An asparagine on one helix of the divalent-cation tolerance protein CutA, from a Spirochaetales bacterium, offers a polar side chain right beside a patch of leucines. Our 72-residue minibinder lay across both. Every structure and outcome we will see was predicted by a structural model, and is plausible but untested.

The target: MEEDYGLAIISSPAEAAETLARALVENHAAACVQIIRDASTLYYWKGQVHFDTECILMVKTLESRLEKIKLLLKELHPYEVPELIFLRITGGSERYLEWLRNTVHHGDDAVPTL

The starting binder: DDARRYTVRVRDGTVDVRLTEEQEERLEDDEHALVVIRQRAPDGEPIVVIVYEEPNGSLRFNPYPARRRARR

Computed backbone of the complex, before any changes:
Amino acid sequence: MEEDYGLAIISSPAEAAETLARALVENHAAACVQIIRDASTLYYWKGQVHFDTECILMVKTLESRLEKIKLLLKELHPYEVPELIFLRITGGSERYLEWLRNTVHHGDDAVPTL
Amino acid sequence: DDARRYTVRVRDGTVDVRLTEEQEERLEDDEHALVVIRQRAPDGEPIVVIVYEEPNGSLRFNPYPARRRARR
């Protein structure tokens, strides 16, 4: 009964990115979060086009953790409607994906499976 | 009244976090549950403490700065 692997993509203002990433990892909502800084974002908000510089969080996780991710964003994210999209990972290196699953389930120091 | 008090280390000292019996039961009953406690750090700044139960049954307390509202 394996859970689907996933990549969640979250936009964040620069000042919140590290806090969000830390919370996601420390509370076992993600195995890994990569912070991509200095993303230029063009978007509609309240009827106007805006241009911001922000961060993108690339969140390696499991589909079963999506509700936990939503809760953490609700409590910690400064945007009222933060971008959160989820992409299923349909493949990858077997050892890496096994590490991902074990890390989310067991926290740091998960023992590699042989 | 059945609240249990826990001393939690934060950046500049400690805070006391109280969990009700219902919150502890929620953590015990659901391995994915998080309890969210809003309070103030010793310096008066608002914080959020996220609480979950580890597989060994012990509670983990993770404090974070409370969000600052953005314009969007």
């Amino acid at each position: 009964m394996e859970e689907d692997y996933g990549l969640a993509i979250i936009s964040s203002p620069a000042e919140a990115a590290e806090t969000l990433a830390r919370a996601l990892v420390e509370n076992h909502a993600a195995a890994c979060v990569q912070i991509i800084r200095d993303a230029s974002t063009l978007y509609y908000w309240k009827g106007q086009v805006h241009f911001d510089t922000e961060c993108i969080l690339m969140v390696k996780t499991l589909e079963s953790r999506l509700e936990k991710i939503k809760l953490l964003l609700k409590e910690l994210h400064p945007y009222e409607v933060p971008e959160l999209i989820f992409l299923r990972i349909t493949g990858g290196s077997e050892r890496y994906l096994e590490w991902l699953r074990n890390t989310v389930h067991h926290g740091d120091d998960a023992v590699p499976t042989l | 009244d059945d609240a249990r008090r826990y001393t939690v280390r934060v950046r500049d000292g400690t805070v006391d976090v109280r969990l009700t019996e219902e919150q502890e039961e929620r953590l015990e009953d659901d391995e994915h549950a998080l309890v969210v406690i809003r309070q103030r750090a010793p310096d008066g700044e608002p914080i959020v403490v996220i609480v979950y139960e580890e597989p060994n049954g012990s509670l983990r307390f993770n404090p974070y700065p409370a969000r600052r509202r953005a314009r969007r």

That asparagine is the target's N27. At the start, the binder's I50 rested against it, and the binder's N62 and Y64 hydrogen-bonded to it. Binder L34, V36, V48 and I50 covered the target's L71, L72 and L76, while binder R38 paired with target E75. Each trial edited the best design so far, the incumbent.

## Trial 1: P65S

We began with P65S, and the predicted outcome was essentially no change in binding. This strand proline only grazed the target's T19 and L76, and serine grazed L76 alone. There was apparently little to lose, and the starting design stayed.

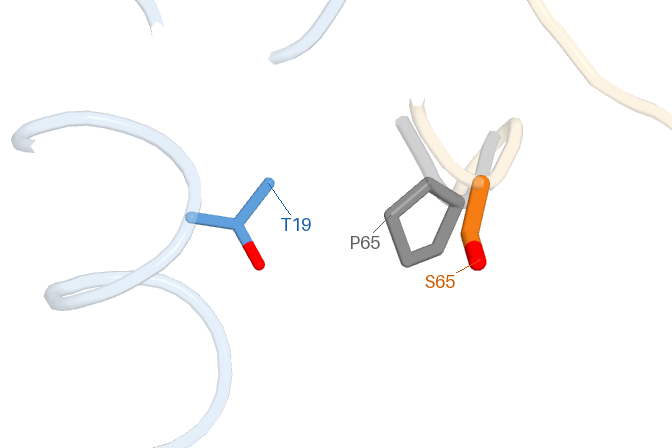
P65S beside target T19, with the old side chain gray, the new one orange and target residues blue. Dashes in these pictures mark polar contacts in a single prediction; the description keeps to bonds found in a majority of the models.

## Trial 2: R69P

R69P yielded a binder predicted to be about equivalent to the incumbent. Arginine and proline alike only brushed the target's P78 from this loop, suggesting that neither charge nor flexibility mattered much here. The edit was dropped.

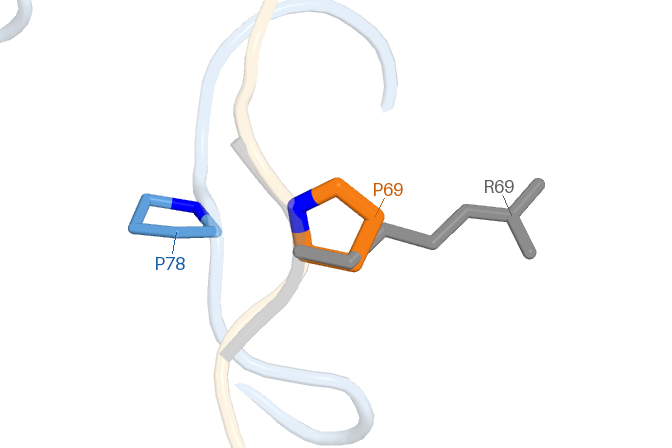
R69P near target P78.

## Trial 3: H32N/A70N

H32N/A70N left the predicted hold on the target tighter. In one binder loop, H32 had scarcely reached the target's R65 and K68, whereas N32 hydrogen-bonded to R65. An amide oxygen is a natural partner for arginine.

In another loop, A70 had lain against target P78 and Y79, with a backbone hydrogen bond to P78, and N70 kept no steady contact. The new bond at 32 is the tempting explanation, but neither edit was tried alone. Both were carried forward.

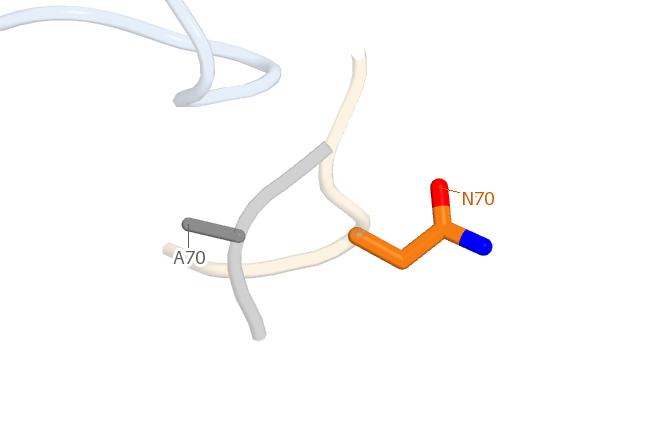
A70N, with the old binder laid onto the new pose and no target residue close enough to draw.

## Trial 4: I50S/R67N

Next came I50S/R67N, and the predicted outcome was a decline. From its strand, I50 had packed against the target's N27 and L72. Serine hydrogen-bonded to N27 but gave up the packing. In the loop, N67 improved on arginine's glancing contacts, bonding to the backbone of target L76 and resting on P78.

So the design gained hydrogen bonds and still lost. Uncovering L72 may have cost more than they returned, though the pair cannot be separated. We kept the incumbent.

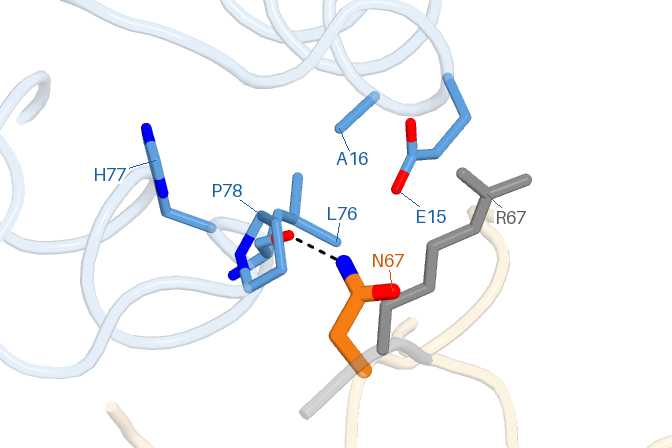
R67N among target E15, A16, L76, H77 and P78.

## Trial 5: I50V/R72H

I50V/R72H yielded a binder modelled as roughly the incumbent's equal. Valine, also branched and nonpolar, preserved the packing on target N27 and L72. The loop residue R72 had lain against target Y43 and Y79, with a salt bridge to E54 and a backbone bond to V81, and histidine held none of these steadily.

New contacts elsewhere, including binder P55 on target H106 and binder R67 on target E15, may have compensated. Neither edit was retained.

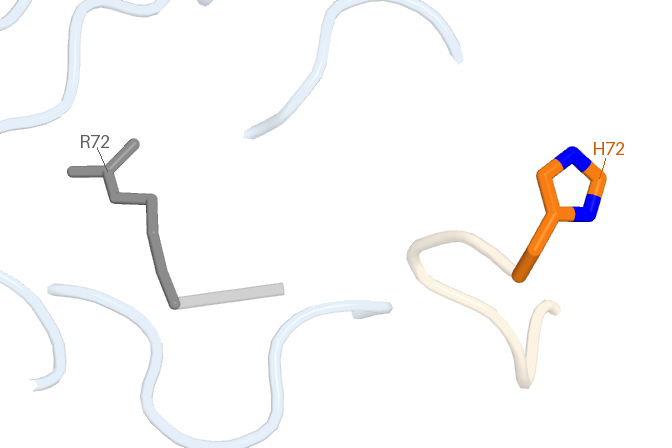
R72H, with the old binder laid onto the new pose and no target residue near enough to show.

## Trial 6: I50Q

I50Q left the predicted hold far looser. Isoleucine had covered target N27 and L72, but with glutamine the model could not place the binder reliably. Taken with serine and valine, this suggests that position 50 needs a nonpolar side chain against the leucine. Isoleucine stayed.

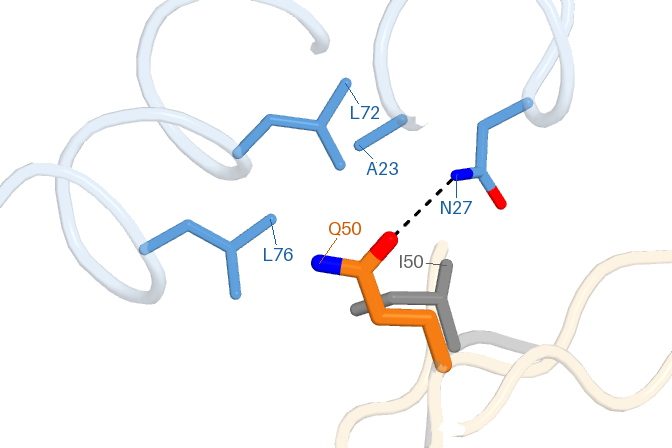
I50Q amid target A23, N27, L72 and L76.

## Trial 7: N62H/R69H

We then made N62H/R69H, and predicted binding declined. On its strand, N62 had hydrogen-bonded to target N27, while histidine leaned on E26 instead. Position 69 barely reached the target with either residue. Since it had already tolerated proline, the lost bond to N27 is the likelier cause. The pair was set aside.

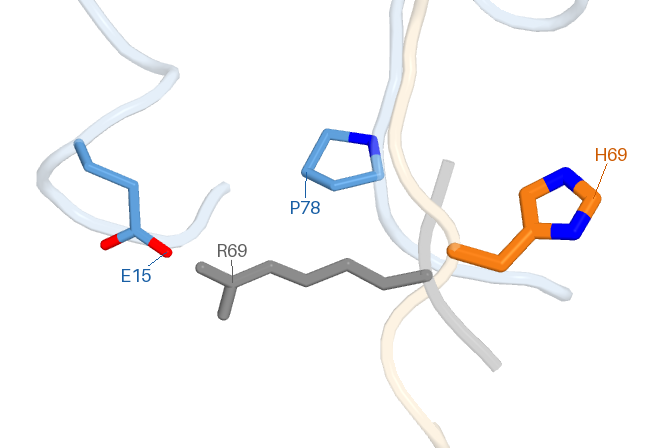
R69H near target E15 and P78.

## Trial 8: N32H/Y64F

N32H/Y64F yielded a binder predicted to be much looser. The restored histidine kept a hydrogen bond to target R65, packed on it and added a backbone bond to K68.

On the strand, Y64 had done two jobs, packing on target T19, A23 and L76 and hydrogen-bonding to E26 and N27. Phenylalanine packed on R22, A23 and L76, but it has no hydroxyl, and both bonds vanished. That probably hurt, although the histidine may share the blame. The incumbent stood.

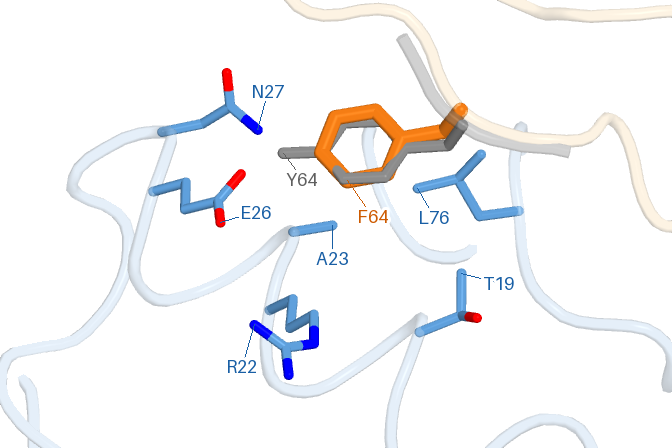
Y64F with target T19, R22, A23, E26, N27 and L76.

## Trial 9: R38F

R38F left the modelled hold far weaker, and was discarded. This strand arginine had formed a salt bridge with target E75, and the variant had no trustworthy pose. A neutral ring cannot balance a carboxylate, so the charge pair seems to have been an anchor.

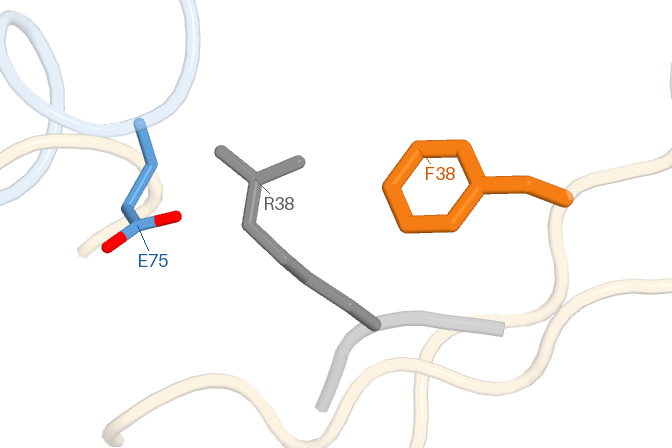
R38F by target E75, with the variant laid onto the earlier design's pose.

## Trial 10: R38M/Y64F

With R38M/Y64F, the predicted outcome was a steep decline. Methionine has much of arginine's reach but no charge to offer target E75, and phenylalanine again lacked the hydroxyl for target E26 and N27. No convincing pose emerged. Either loss might have sufficed, and neither edit was kept.

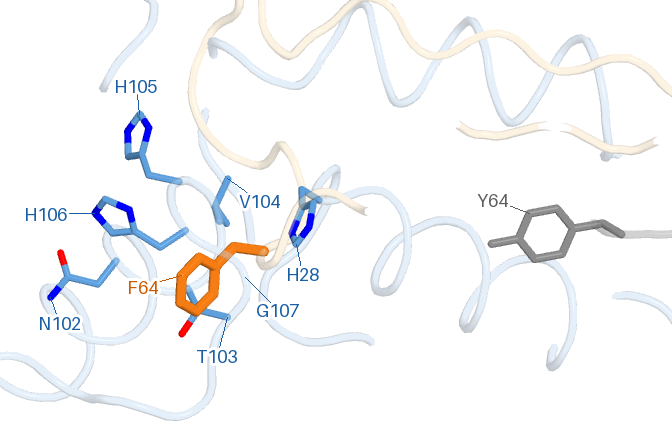
Y64F, with the variant laid onto the earlier design's pose and target H28 and N102 through G107 drawn.

## Trial 11: R68E

R68E yielded a binder expected to match the incumbent. Both side chains only skimmed target P78 from the loop. Reversing the charge probably mattered little because this position had no charged partner. Arginine remained.

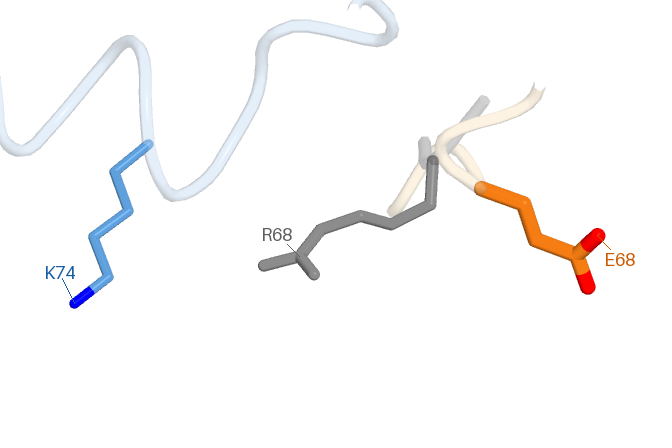
R68E near target K74.

## Trial 12: L34S/Y64L

L34S/Y64L left the predicted hold much looser, with no dependable pose. From its loop, L34 had nestled against target N27, K68, L71 and L72, a surface that small, polar serine would cover poorly. Leucine at 64 could offer neither tyrosine's ring nor its bonds to target E26 and N27. We cannot divide the cost between these edits, and both were dropped.

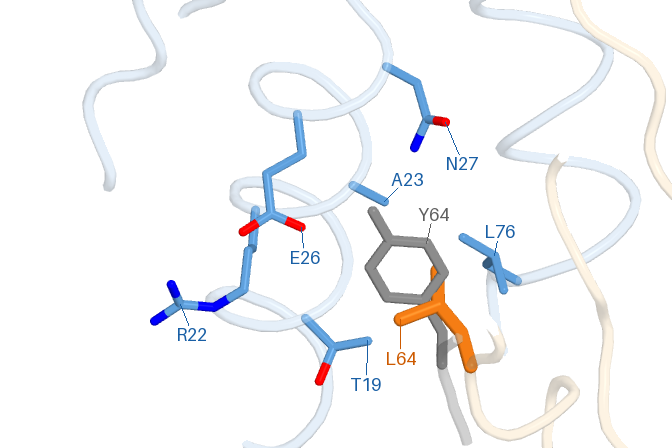
Y64L facing target T19, R22, A23, E26, N27 and L76.

## Trial 13: D12S/Y52L

The next edits were D12S/Y52L, and the predicted outcome was an improvement. Loop position 12 had no steady target contact before or after. On the strand, Y52 had packed on target N27 and H28 and hydrogen-bonded to H28. Leucine kept the packing, and the binder's own E54 now bonded to H28. Binder P55 also met target H106, while binder V48 lost touch with target L76.

Perhaps the smaller side chain let E54 approach, but an indirect effect of D12S cannot be excluded. Both edits entered the incumbent.

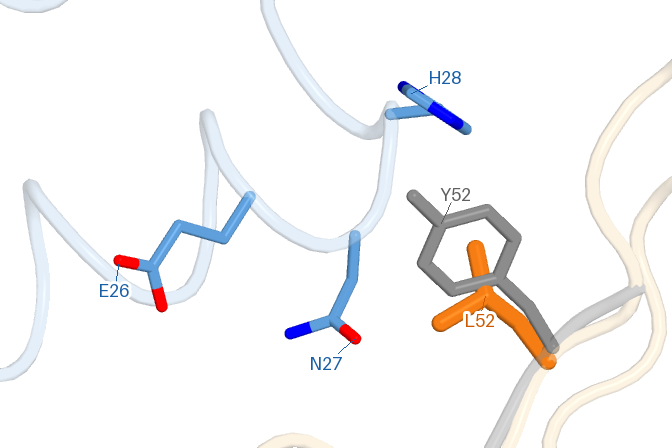
Y52L against target E26, N27 and H28.

## Trial 14: E54D/N62Q

E54D/N62Q yielded a binder predicted to be far looser. These strand edits each altered length by just one methylene. The shorter D54 still bonded to target H28 but no longer packed on it. The longer Q62 lost the bond to target N27 and lay against E26, as histidine had. Binder Y64 also slipped off target T19.

Exact reach seems to matter here, though we cannot say which edit cost more. The incumbent was unchanged.

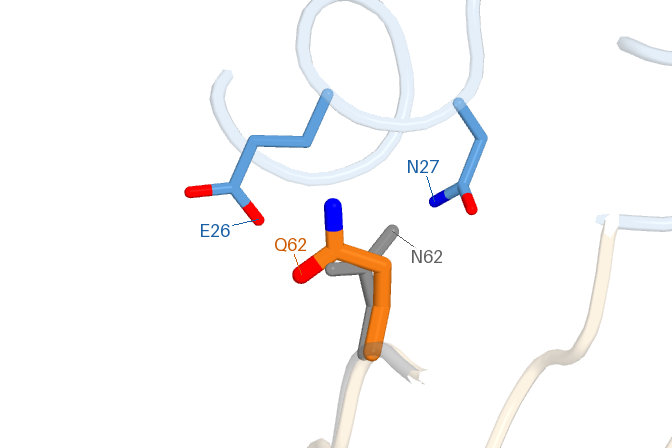
N62Q beside target E26 and N27.

## Trial 15: N32Y

N32Y left the computed hold far weaker. Asparagine had both bonded to and packed on target R65, whereas the tyrosine variant could not be placed with confidence. Histidine had fitted here, so tyrosine's greater bulk may have been the trouble. Asparagine stayed.

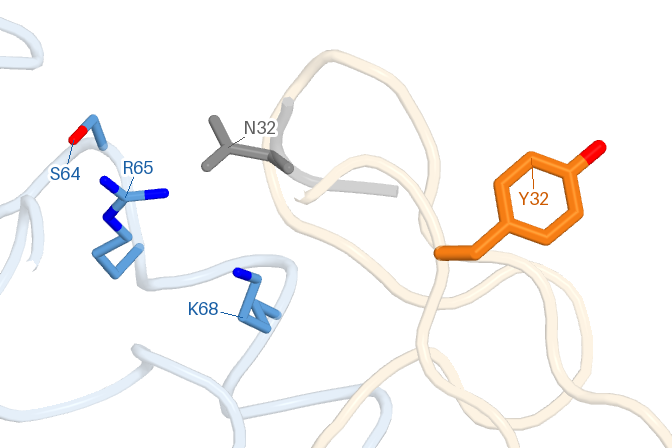
N32Y near target S64, R65 and K68, with the variant laid onto the earlier design's pose.

## Trial 16: R67F

We made the single edit R67F, and predicted binding improved. Arginine had lain along target E75, L76 and H77. Phenylalanine settled instead against E15, A16, T19 and P78, where methyl groups and a proline ring offer the kind of nonpolar surface that suits an aromatic side chain.

Binder V48 regained target L76, and binder R38 and R69 bonded to the target's backbone, although binder V36 lost target L71. The ring plausibly seated this whole region better, and it was carried forward.

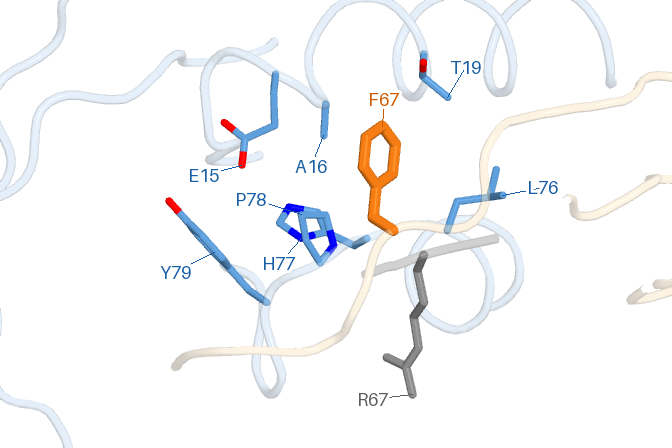
R67F among target E15, A16, T19, L76, H77, P78 and Y79.

## Trial 17: Y64Q

Y64Q yielded a binder modelled as much looser. Glutamine still touched target T19 and L76, but lost the packing on A23 and the bonds to E26 and N27. Being able to hydrogen-bond was apparently not enough without a rigid ring to position the polar group. Tyrosine stayed.

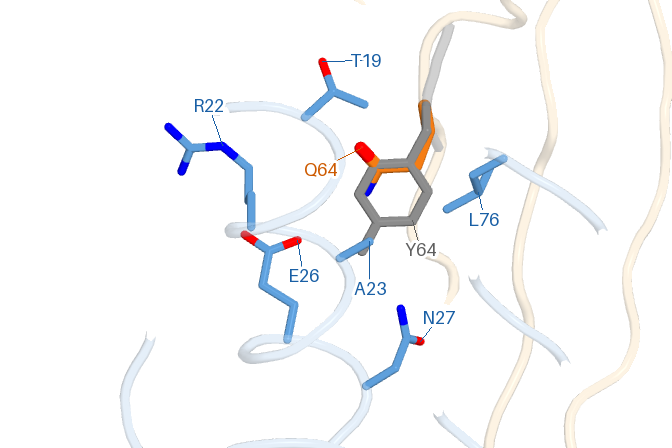
Y64Q with target T19, R22, A23, E26, N27 and L76.

## What this target wants

The best design came from trial 16 and carried D12S/H32N/Y52L/R67F/A70N. It was predicted to bind far better than the start, with a confidently modelled interface.

Its sequence: DDARRYTVRVRSGTVDVRLTEEQEERLEDDENALVVIRQRAPDGEPIVVIVLEEPNGSLRFNPYPAFRRNRR

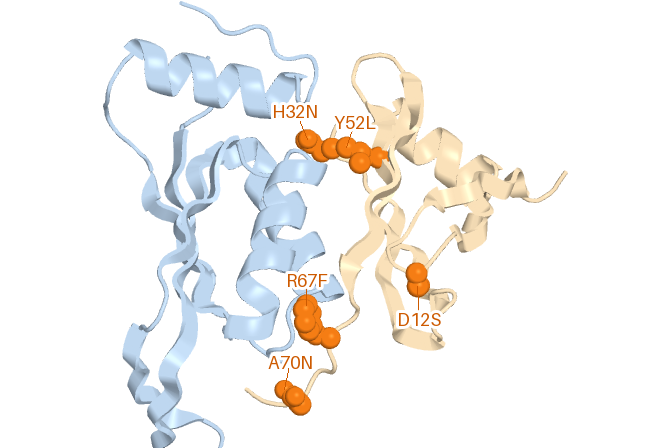
The final complex, with the target pale blue, the binder pale orange and the side chains that differ from the start as orange spheres.

The predictions favor nonpolar cover for the target's leucines: isoleucine or valine at binder position 50, supported by L34 and V48. They favor phenylalanine at 67, against target A16, T19 and P78. Around that packing, they favor arginine at 38 for target E75, tyrosine at 64 for target E26 and N27, and asparagine at 32 for target R65. With less certainty, because the edits came in pairs, they favor asparagine at 62 for target N27, and leucine at 52 with glutamate at 54 for target H28.

Binder positions 65, 68 and 69 looked forgiving when tested. What the predictions advise against is a polar side chain at 50, a bulky one at 32, losing the charge at 38, changing the reach at 54 and 62, or replacing Y64 with anything that does only half its job.